# Fitting an antibody to the helical face of a DRBM domain-containing protein

The surface covered by this antibody Fv centred on the C-terminal helix of its target, a DRBM domain-containing protein. The helix offered acidic side chains toward one end, arginines toward the other and leucines among them, with an N-terminal strand alongside.

Target sequence: MAFKQTKGNMTVEACVFPAPGQMFKGALRVTTTRDSKTLQQITGRGCGRPMRSSDAALELAELEARRILGL

Starting antibody: VH: EVQLVQSGAEVKKPGSSVKVSCKASGGNILTFLISWVRQAPGQGLEWMGGIDPLLGTTNYAQKFQGRVTITADESTSTAYMELSSLRSEDTAVYYCARTRPRTLAIRSWGQGTLVTVSS VL: NFMLTQPHSVSESPGKTVTISCTRSSGSSGNLQVYWYQQRPGSAPTTVIYRDDNRPSGVPDRFSGSIDSSSNSASLTISGLKTEDEADYYCQSADKSRKIIVFGGGTKLTVL

Modelled complex:
């Protein structure tokens, strides 16, 4: 199950994508919102090193998502 | 690296309660789970329960359900474990442990807190 | 819940190889994932094996772990045994859906 949590005005979702060499790499989708009618800023980025299993890649992404949410 | 520093040793009477603290330094307590594991003298490791401080959810081993309460305080980056209705067999070293959120693997351990229950 | 069974003790000479087993009780479902901890007398446990990317700093390459799904078991292998390896070793697994952690009973390793 993919991680997606909101704290304050920030929502972070952990994702996983295929990577070269039959590997998997984690990624984050970060959505930042401001007051009503404000722009949503959505940024995506890779995080963590490539892993042999998708579950392991998702764990690295979740750890980074939690770090961002705790700032 | 995140370090877990626990409160000091305690001597308790049967029927009382103990509350052990576990302060995380060098990191944010929201990035991982906190588990509590005890070890009676000469015995093995026994998982008591854990908390996800970000979600505010707790899970307890069935043996301790009803006697243990695990909490966390984000503002002080500290987790707590309270064990009530103490008996002599609760004499043990109590560890907090930094636990990965998906695999539940323990990454690092606090130094341990000896709790002695004697009449 | 399931149980994890370890031998009570194992021993071997310096320079040799030892394997410590960890078997999950029958009737359990799901992929077996096992982690290993070392505990020297008077000390807190330390993590020695992560399954994938996390051999903690300071853990020598001579420590390795494996999983045998067909026998529902895992092994910790220590090659080139040194006297400093004398310790108790615990395996750990989990029921991830219920967020429950289970430890094996522990294995005392003696290096003779």
């Amino acid at each position: 199950m993919a991680f997606k949590q909101t704290k304050g005005n920030m929502t972070v979702e952990a994702c996983v994508f295929p990577a070269p060499g039959q590997m998997f790499k984690g990624a984050l989708r970060v959505t930042t919102t401001r007051d009503s009618k404000t722009l949503q800023q959505i940024t995506g980025r890779g995080c963590g090193r490539p892993m042999r299993s998708s579950d392991a890649a998702l764990e690295l992404a979740e750890l980074e998502a939690r770090r961002i949410l705790g700032l | 690296e995140v370090q877990l520093v626990q409160s000091g040793a305690e001597v308790k009477k049967p029927g009382s309660s103990v509350k052990v603290s576990c302060k995380a330094s060098g990191g944010n307590i929201l990035t991982f789970l906190i588990s509590w594991v005890r070890q009676a003298p000469g015995q093995g490791l026994e998982w008591m329960g854990g908390i996800d401080p970000l979600l505010g959810t707790t899970n307890y081993a069935q043996k301790f359900q009803g006697r243990v309460t695990i909490t966390a305080d984000e503002s002080t980056s500290t987790a707590y474990m309270e064990l009530s209705s103490l008996r002599s067999e609760d004499t043990a070293v109590y560890y907090c442990a930094r636990t990965r959120p998906r695999t539940l693997a323990i990454r690092s351990w606090g130094q341990g807190t000896l709790v002695t229950v004697s009449s | 819940n399931f149980m994890l069974t370890q031998p009570h003790s194992v021993s071997e000479s310096p320079g040799k190889t030892v394997t410590i087993s960890c078997t999950r009780s029958s009737g359990s479902s799901g992929n077996l994932q096992v982690y290993w901890y070392q505990q020297r007398p008077g000390s807190a446990p330390t993590t020695v094996i992560y399954r994938d990317d996390n051999r903690p700093s300071g853990v020598p390459d001579r420590f390795s772990g494996s999983i045998d799904s067909s026998s529902n078991s895992a092994s910790l292998t220590i090659s080139g045994l040194k006297t400093e390896d004398e310790a108790d070793y615990y395996c750990q697994s989990a029921d991830k859906s219920r967020k429950i952690i289970v430890f094996g009973g522990g294995t005392k390793l003696t290096v003779l």

All structures and outcomes here were predicted by computation, and none was tested at the bench. Numbering is sequential along each chain. Binder residues carry the label VH or VL, and unlabelled residues belong to the target.

## The VH loops over the helix and strand

The first design combined VH F32Y, VH L55F and VH R107Y. Of the old residues, only VH L55 had a steady partner, Q5 on the target's strand. In the predictions, the combination appeared to boost binding, and it became the best design so far.

VH F55 lay against both F3 and Q5, VH Y32 reached L63 on the helix, and VH Y107 made no lasting contact. Nearby, VH T31 left R66 and met L63. Broader coverage of hydrophobic surface probably helped, although no single replacement could be credited.

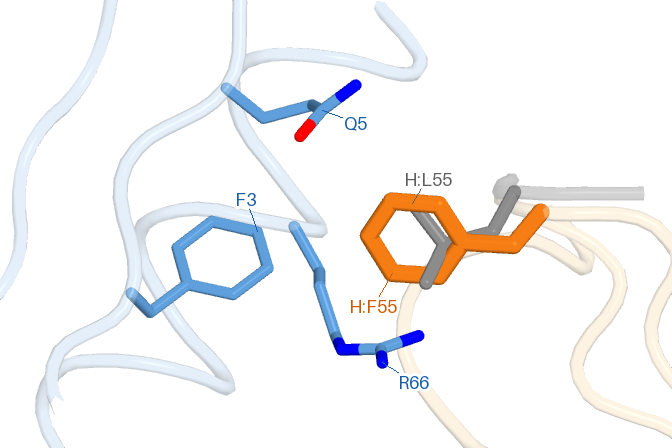
VH L55F beside target F3, Q5 and R66, with the old side chain gray, the new one orange and target residues blue. Here and below, any dashes link polar atoms that lie close in one sampled model; the discussion ignores those that don't recur across predictions.

## CDR-H1 and the surroundings of target L63

VH T31S removed a methyl group from the threonine resting on L63. Introduced into the binder, it gave a predicted affinity that was compromised, so threonine stayed. Serine only grazed L63, R66 and R67. The methyl probably supplied useful packing, and a new salt bridge from VL R51 to D55 did not make up the difference.

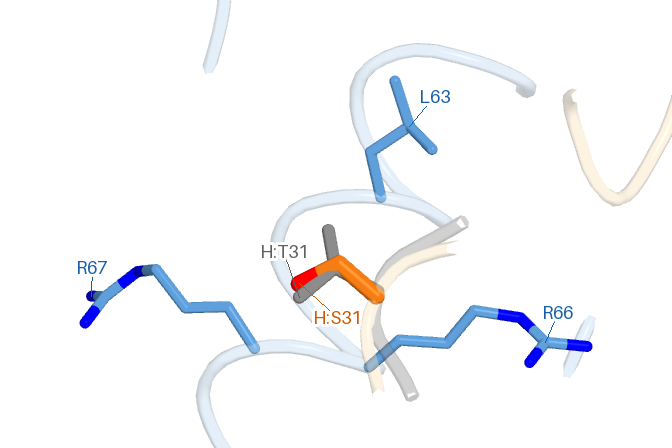
VH T31S with target L63, R66 and R67.

VH T31E exchanged the same L63 contact residue for a longer, negatively charged one. The computed call was far worse, and the antibody could not be placed reliably on the target. Although R66 and R67 were close, a carboxylate may have been costly to bury beside a leucine.

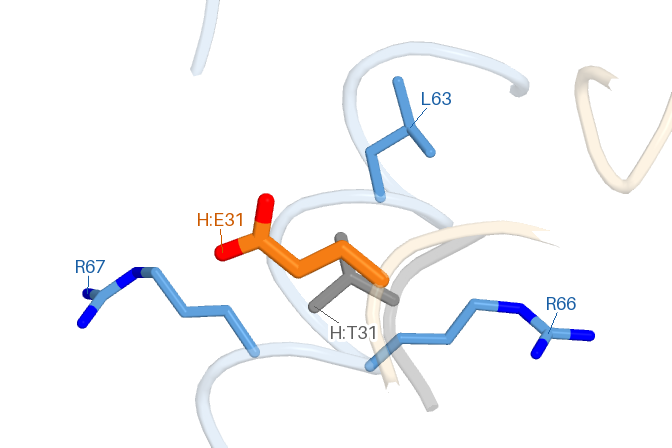
VH T31E near target L63, R66 and R67.

The next design joined VH T31N, VH F55Y and VH R100L. The threonine had touched L63, the phenylalanine F3 and Q5, and the arginine L63 and its salt-bridge partner E59. When these went into the binder, predicted affinity fell steeply. No dependable structure emerged, so the loss could not be divided among the replacements.

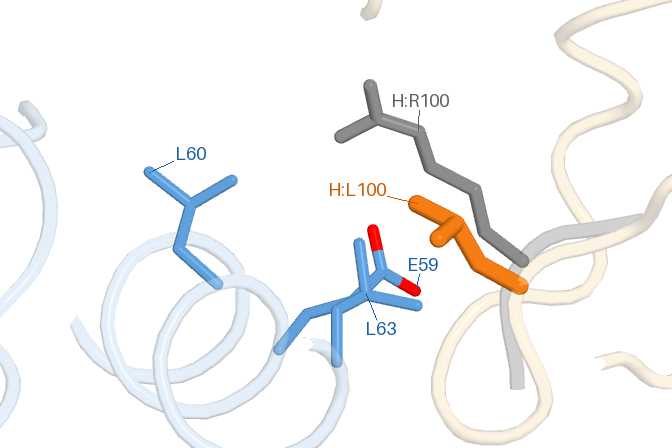
VH R100L laid onto the earlier design's pose, with target E59, L60 and L63.

VH T31I kept the branched shape of the threonine against L63 but swapped its hydroxyl for an ethyl group. In the modelling, this appeared to compromise binding severely and left the complex uncertain. A hydrophobic neighbour was evidently not enough to make isoleucine suitable. The hydroxyl may have mattered, or the larger branch may have fitted poorly.

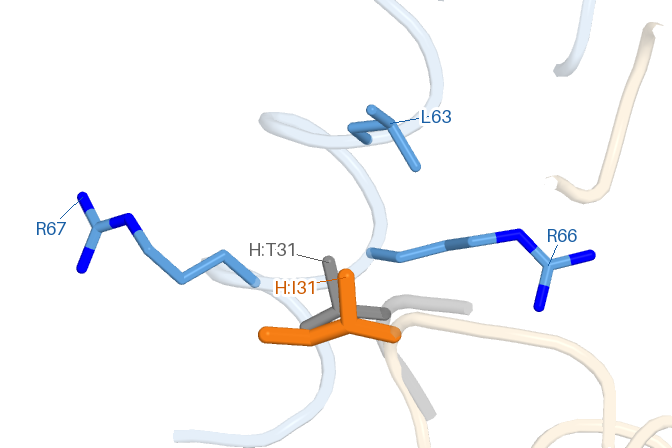
VH T31I alongside target L63, R66 and R67.

## CDR-H3 and its neighbouring loops

VH L30I, VH L104G and VL R51Q came together. VH L30 had rested on K7 and G70 while its backbone hydrogen-bonded to R66, and VH L104 had only brushed E59. VL R51 had touched A56 and paired with the charge of E59. The replacements gave a predicted affinity that was badly compromised, with no trustworthy binding arrangement. Altered packing, a looser loop and a lost salt bridge were all possible causes.

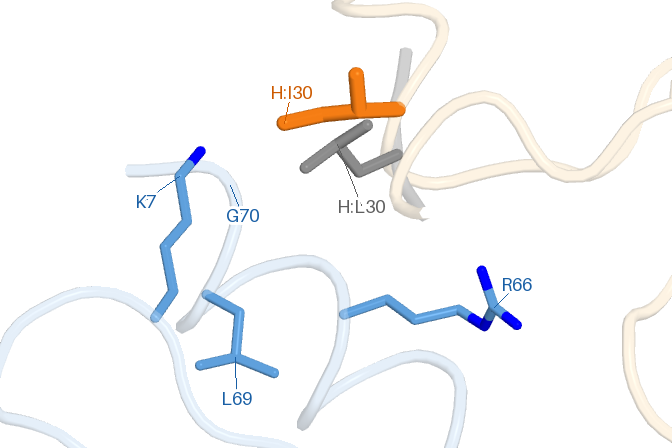
VH L30I with target K7, R66, L69 and G70.

VH T99V replaced a hydroxyl with a methyl at a CDR-H3 position that had no steady target contact. The predicted call was better, and valine joined the best design so far. It made no steady contact either, and VH R100 lost its packing against L63. The contacts did not explain the gain, though valine might have supported the loop from within.

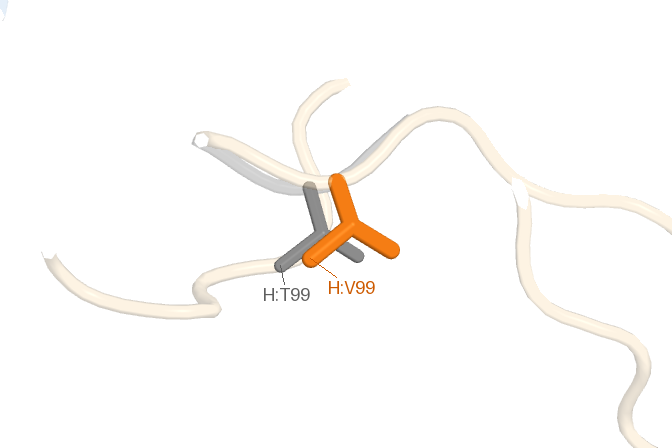
VH T99V, with no target residue near enough to be drawn.

VH R102K changed an arginine that formed salt bridges with D55 and E62, lay along L58 and E59, and hydrogen-bonded to the backbone of M1. Its own backbone bonded to E59. With lysine in place, modelled affinity fell sharply and no convincing complex remained. Charge alone seemed insufficient, probably because arginine's flat guanidinium group can bridge partners that lysine's compact amine cannot span.

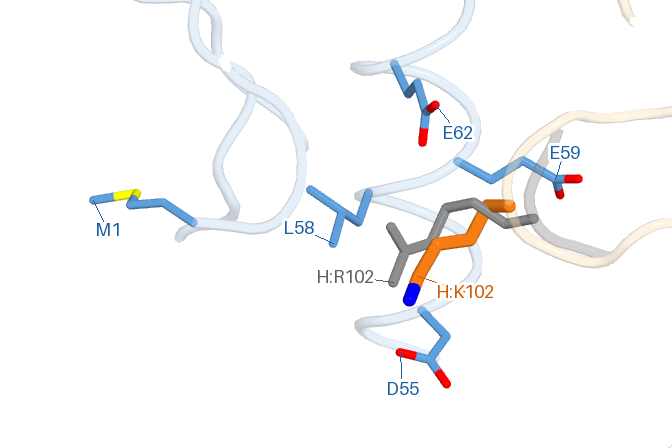
VH R102K among target M1, D55, L58, E59 and E62.

Another design carried VH D52W, VH R100T and VH P101R. The aspartate in CDR-H2 had formed a salt bridge with R66, the arginine had leaned on E59, and the proline had nestled against E62, L63 and R66. By prediction, the set appeared to weaken binding greatly, and its placement was unresolved. Removing an acid while adding a positive charge near R66 was a plausible cause, but the effects were not separated.

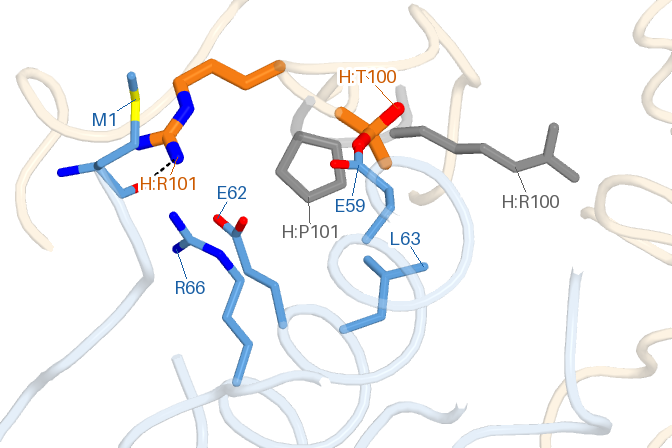
VH P101R and VH R100T with target M1, E59, E62, L63 and R66.

VH P101N changed only that proline, putting a small polar amide over E62, L63 and R66. It gave a computed affinity that was greatly reduced, without a reliable bound structure. Proline both restricts the backbone and presents a compact nonpolar ring, and either property could have been missed.

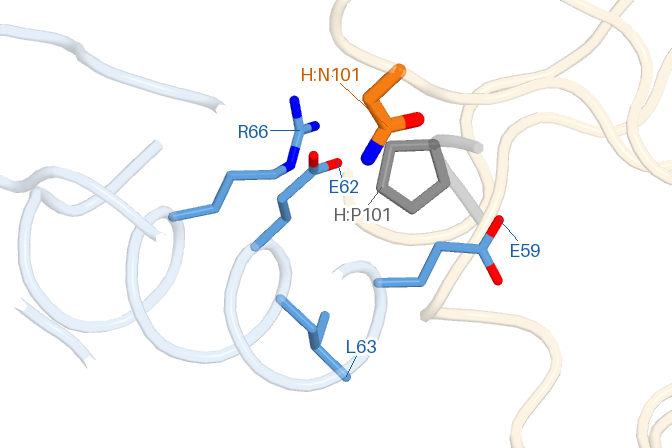
VH P101N beside target E59, E62, L63 and R66.

VH P101Y offered an aromatic ring to the same patch of E62, L63 and R66. The modelled call was again far worse, with no settled position for the antibody. Since a small polar residue and a large aromatic one both fared badly, proline's particular shape probably mattered.

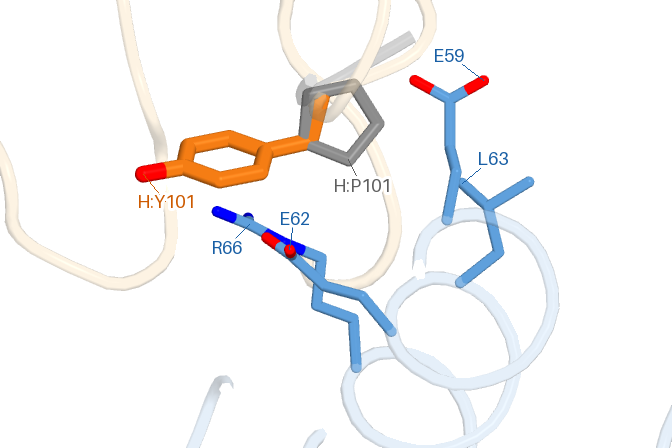
VH P101Y laid onto the earlier design's pose, with target E59, E62, L63 and R66.

## CDR-H1 at the end of the helix

VH N28S, VH L30N and VH Y32F reworked CDR-H1. VH N28 had hydrogen-bonded to the backbone of R67 and touched G70, VH L30 had contacted K7, R66 and G70, and VH Y32 had covered L63. When the three went in, predicted affinity fell, and they were not kept.

VH S28 had no steady partner and VH N30 merely skimmed the surface, while VH F32 still covered L63. Farther away, VH L54 traded F3 for K7, and VH R102 lost its bridge to E62. A looser hold on the helix end was the likeliest reading, although no replacement was isolated.

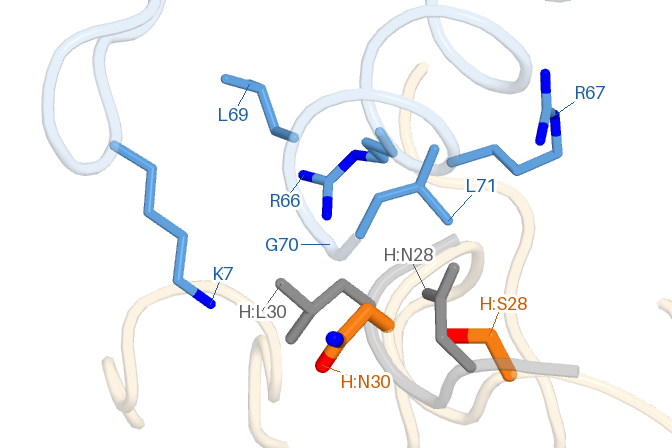
VH L30N and VH N28S with target K7, R66, R67, L69, G70 and L71.

## Around target E59 and L63

VH R100G removed the whole side chain of an arginine that, in the best design so far, simply lay against E59. In the predictions, it appeared to boost binding greatly, and it was carried forward.

Glycine itself hardly reached E59, but VH Y107 now hydrogen-bonded to that glutamate and settled against both E59 and L63. The gain came even though VH R102 lost its salt bridge to D55. Glycine probably cleared room for the tyrosine or allowed a different backbone shape. The value of a replacement can lie in what it lets another residue do.

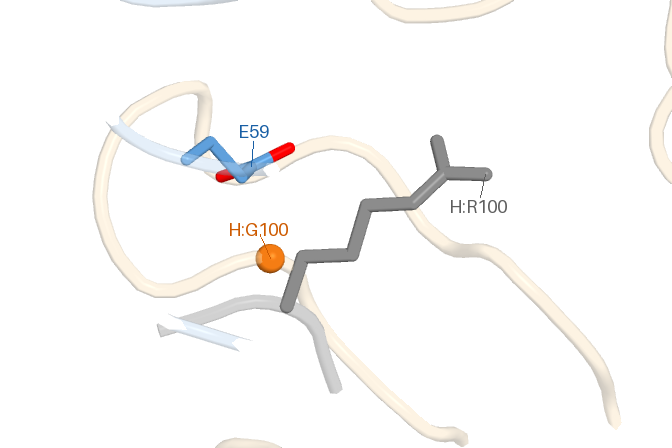
VH R100G next to target E59.

VH T103S trimmed a threonine that pressed against E59 and hydrogen-bonded to it through both backbone and side chain. Introduced into the binder, it gave a predicted affinity that was conserved, and threonine was retained.

Serine lost the packing but kept the hydrogen bonds, suggesting that these mattered more than the methyl. Elsewhere, VH R102 switched its salt bridge from E62 to D55, VH F55 left F3, and VH L30 lost its bond to R66, with little net effect.

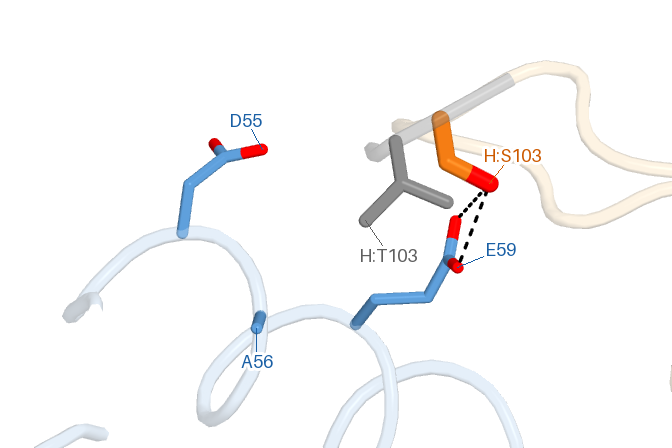
VH T103S with target D55, A56 and E59.

VH Y32L, VH Y107K and VL N54D were tried together. Both tyrosines had touched L63, VH Y107 had also held E59, and VL N54 had hydrogen-bonded to R49 in a target loop. The computed call was far worse.

New salt bridges did form, from VH K107 to E59, VL D54 to R49 and VH R102 to D55, and VH L32 still touched L63. However, VH positions 107 and 31 no longer covered L63, and VH N28 released R67 and G70. Exposed ion pairs compete with water, and here they probably could not repay the lost packing and hydrogen bonds. Each replacement's share remained unknown.

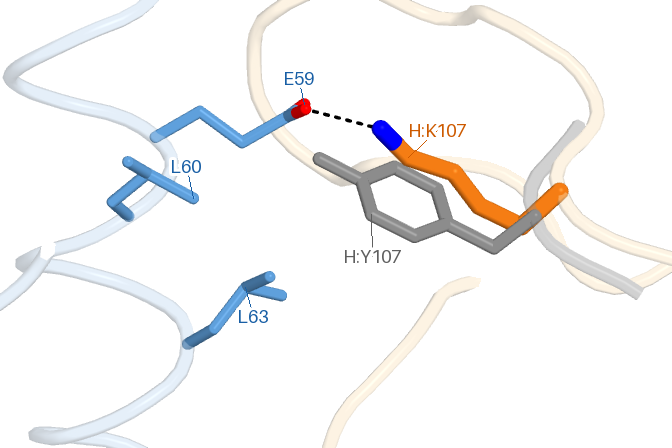
VH Y107K beside target E59, L60 and L63.

VH L104R put a positive charge where leucine had made only glancing contact with E59. When it went into the binder, modelled affinity held, and leucine stayed. Arginine was just as peripheral, while VL R98 took over from VL K96 as a partner for D55. The position seemed too far out for the added charge to help.

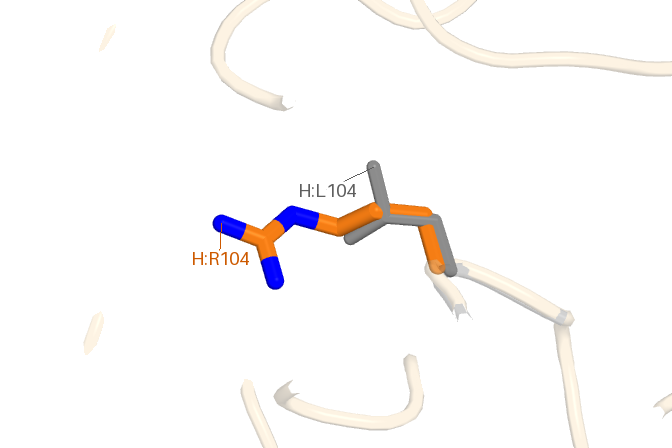
VH L104R, with no target residue close enough to show.

VH T31W placed a broad indole ring where threonine had met L63. By prediction, it appeared to compromise binding and was not kept. Tryptophan lay against R66 and R67 instead, while VH N28 lost R67 and G70, and VH L30 also left G70. A large residue could therefore be accommodated in this design, but apparently at the price of dislodging its neighbours.

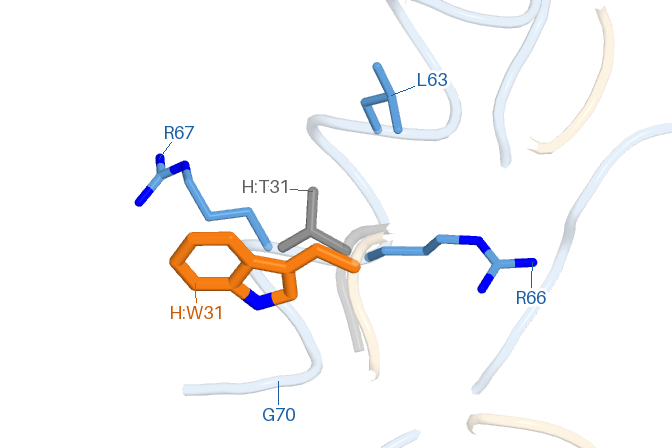
VH T31W with target L63, R66, R67 and G70.

## The whole interface

The best design overall carried VH F32Y, L55F, T99V, R100G and R107Y, with VL unchanged. It was predicted to bind far better than the starting antibody, and its interface was modelled with confidence.

Final antibody: VH: EVQLVQSGAEVKKPGSSVKVSCKASGGNILTYLISWVRQAPGQGLEWMGGIDPLFGTTNYAQKFQGRVTITADESTSTAYMELSSLRSEDTAVYYCARVGPRTLAIYSWGQGTLVTVSS VL: NFMLTQPHSVSESPGKTVTISCTRSSGSSGNLQVYWYQQRPGSAPTTVIYRDDNRPSGVPDRFSGSIDSSSNSASLTISGLKTEDEADYYCQSADKSRKIIVFGGGTKLTVL

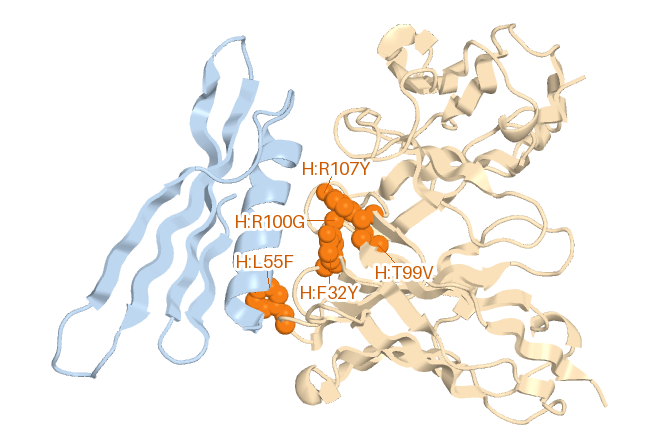
The final complex, with the target pale blue, the binder pale orange and side chains that differ from the start as orange spheres.

The predictions favored a binder that held the helix through CDR-H3. That meant proline at VH 101 against E59, E62, L63 and R66, and arginine at VH 102 reaching E62 and the backbone of M1. Target E59 was well served by a small hydroxyl residue at VH 103 and by tyrosine at VH 107, which engaged once VH 100 was glycine. Valine was preferred to threonine at VH 99, while VH 104 accepted leucine or arginine.

Around that core, the favored design covered L63 with VH T31 and VH Y32, held the helix end with VH N28 and VH L30, and set hydrophobic VH L54 and VH F55 against F3. VH D52 and VH E74 supplied acids for R66 and K7. VL residues 51 to 54 met the target loop from R49 to S53, and VL K96 paired with D55. Of these surrounding positions, only VH 31 was tested alone.

The predictions argued against every substitute tried for VH T31 and VH P101, and against lysine at VH 102. They also disfavored designs that loosened CDR-H1 from the helix end or gave up close packing on L63, even when new salt bridges appeared in return.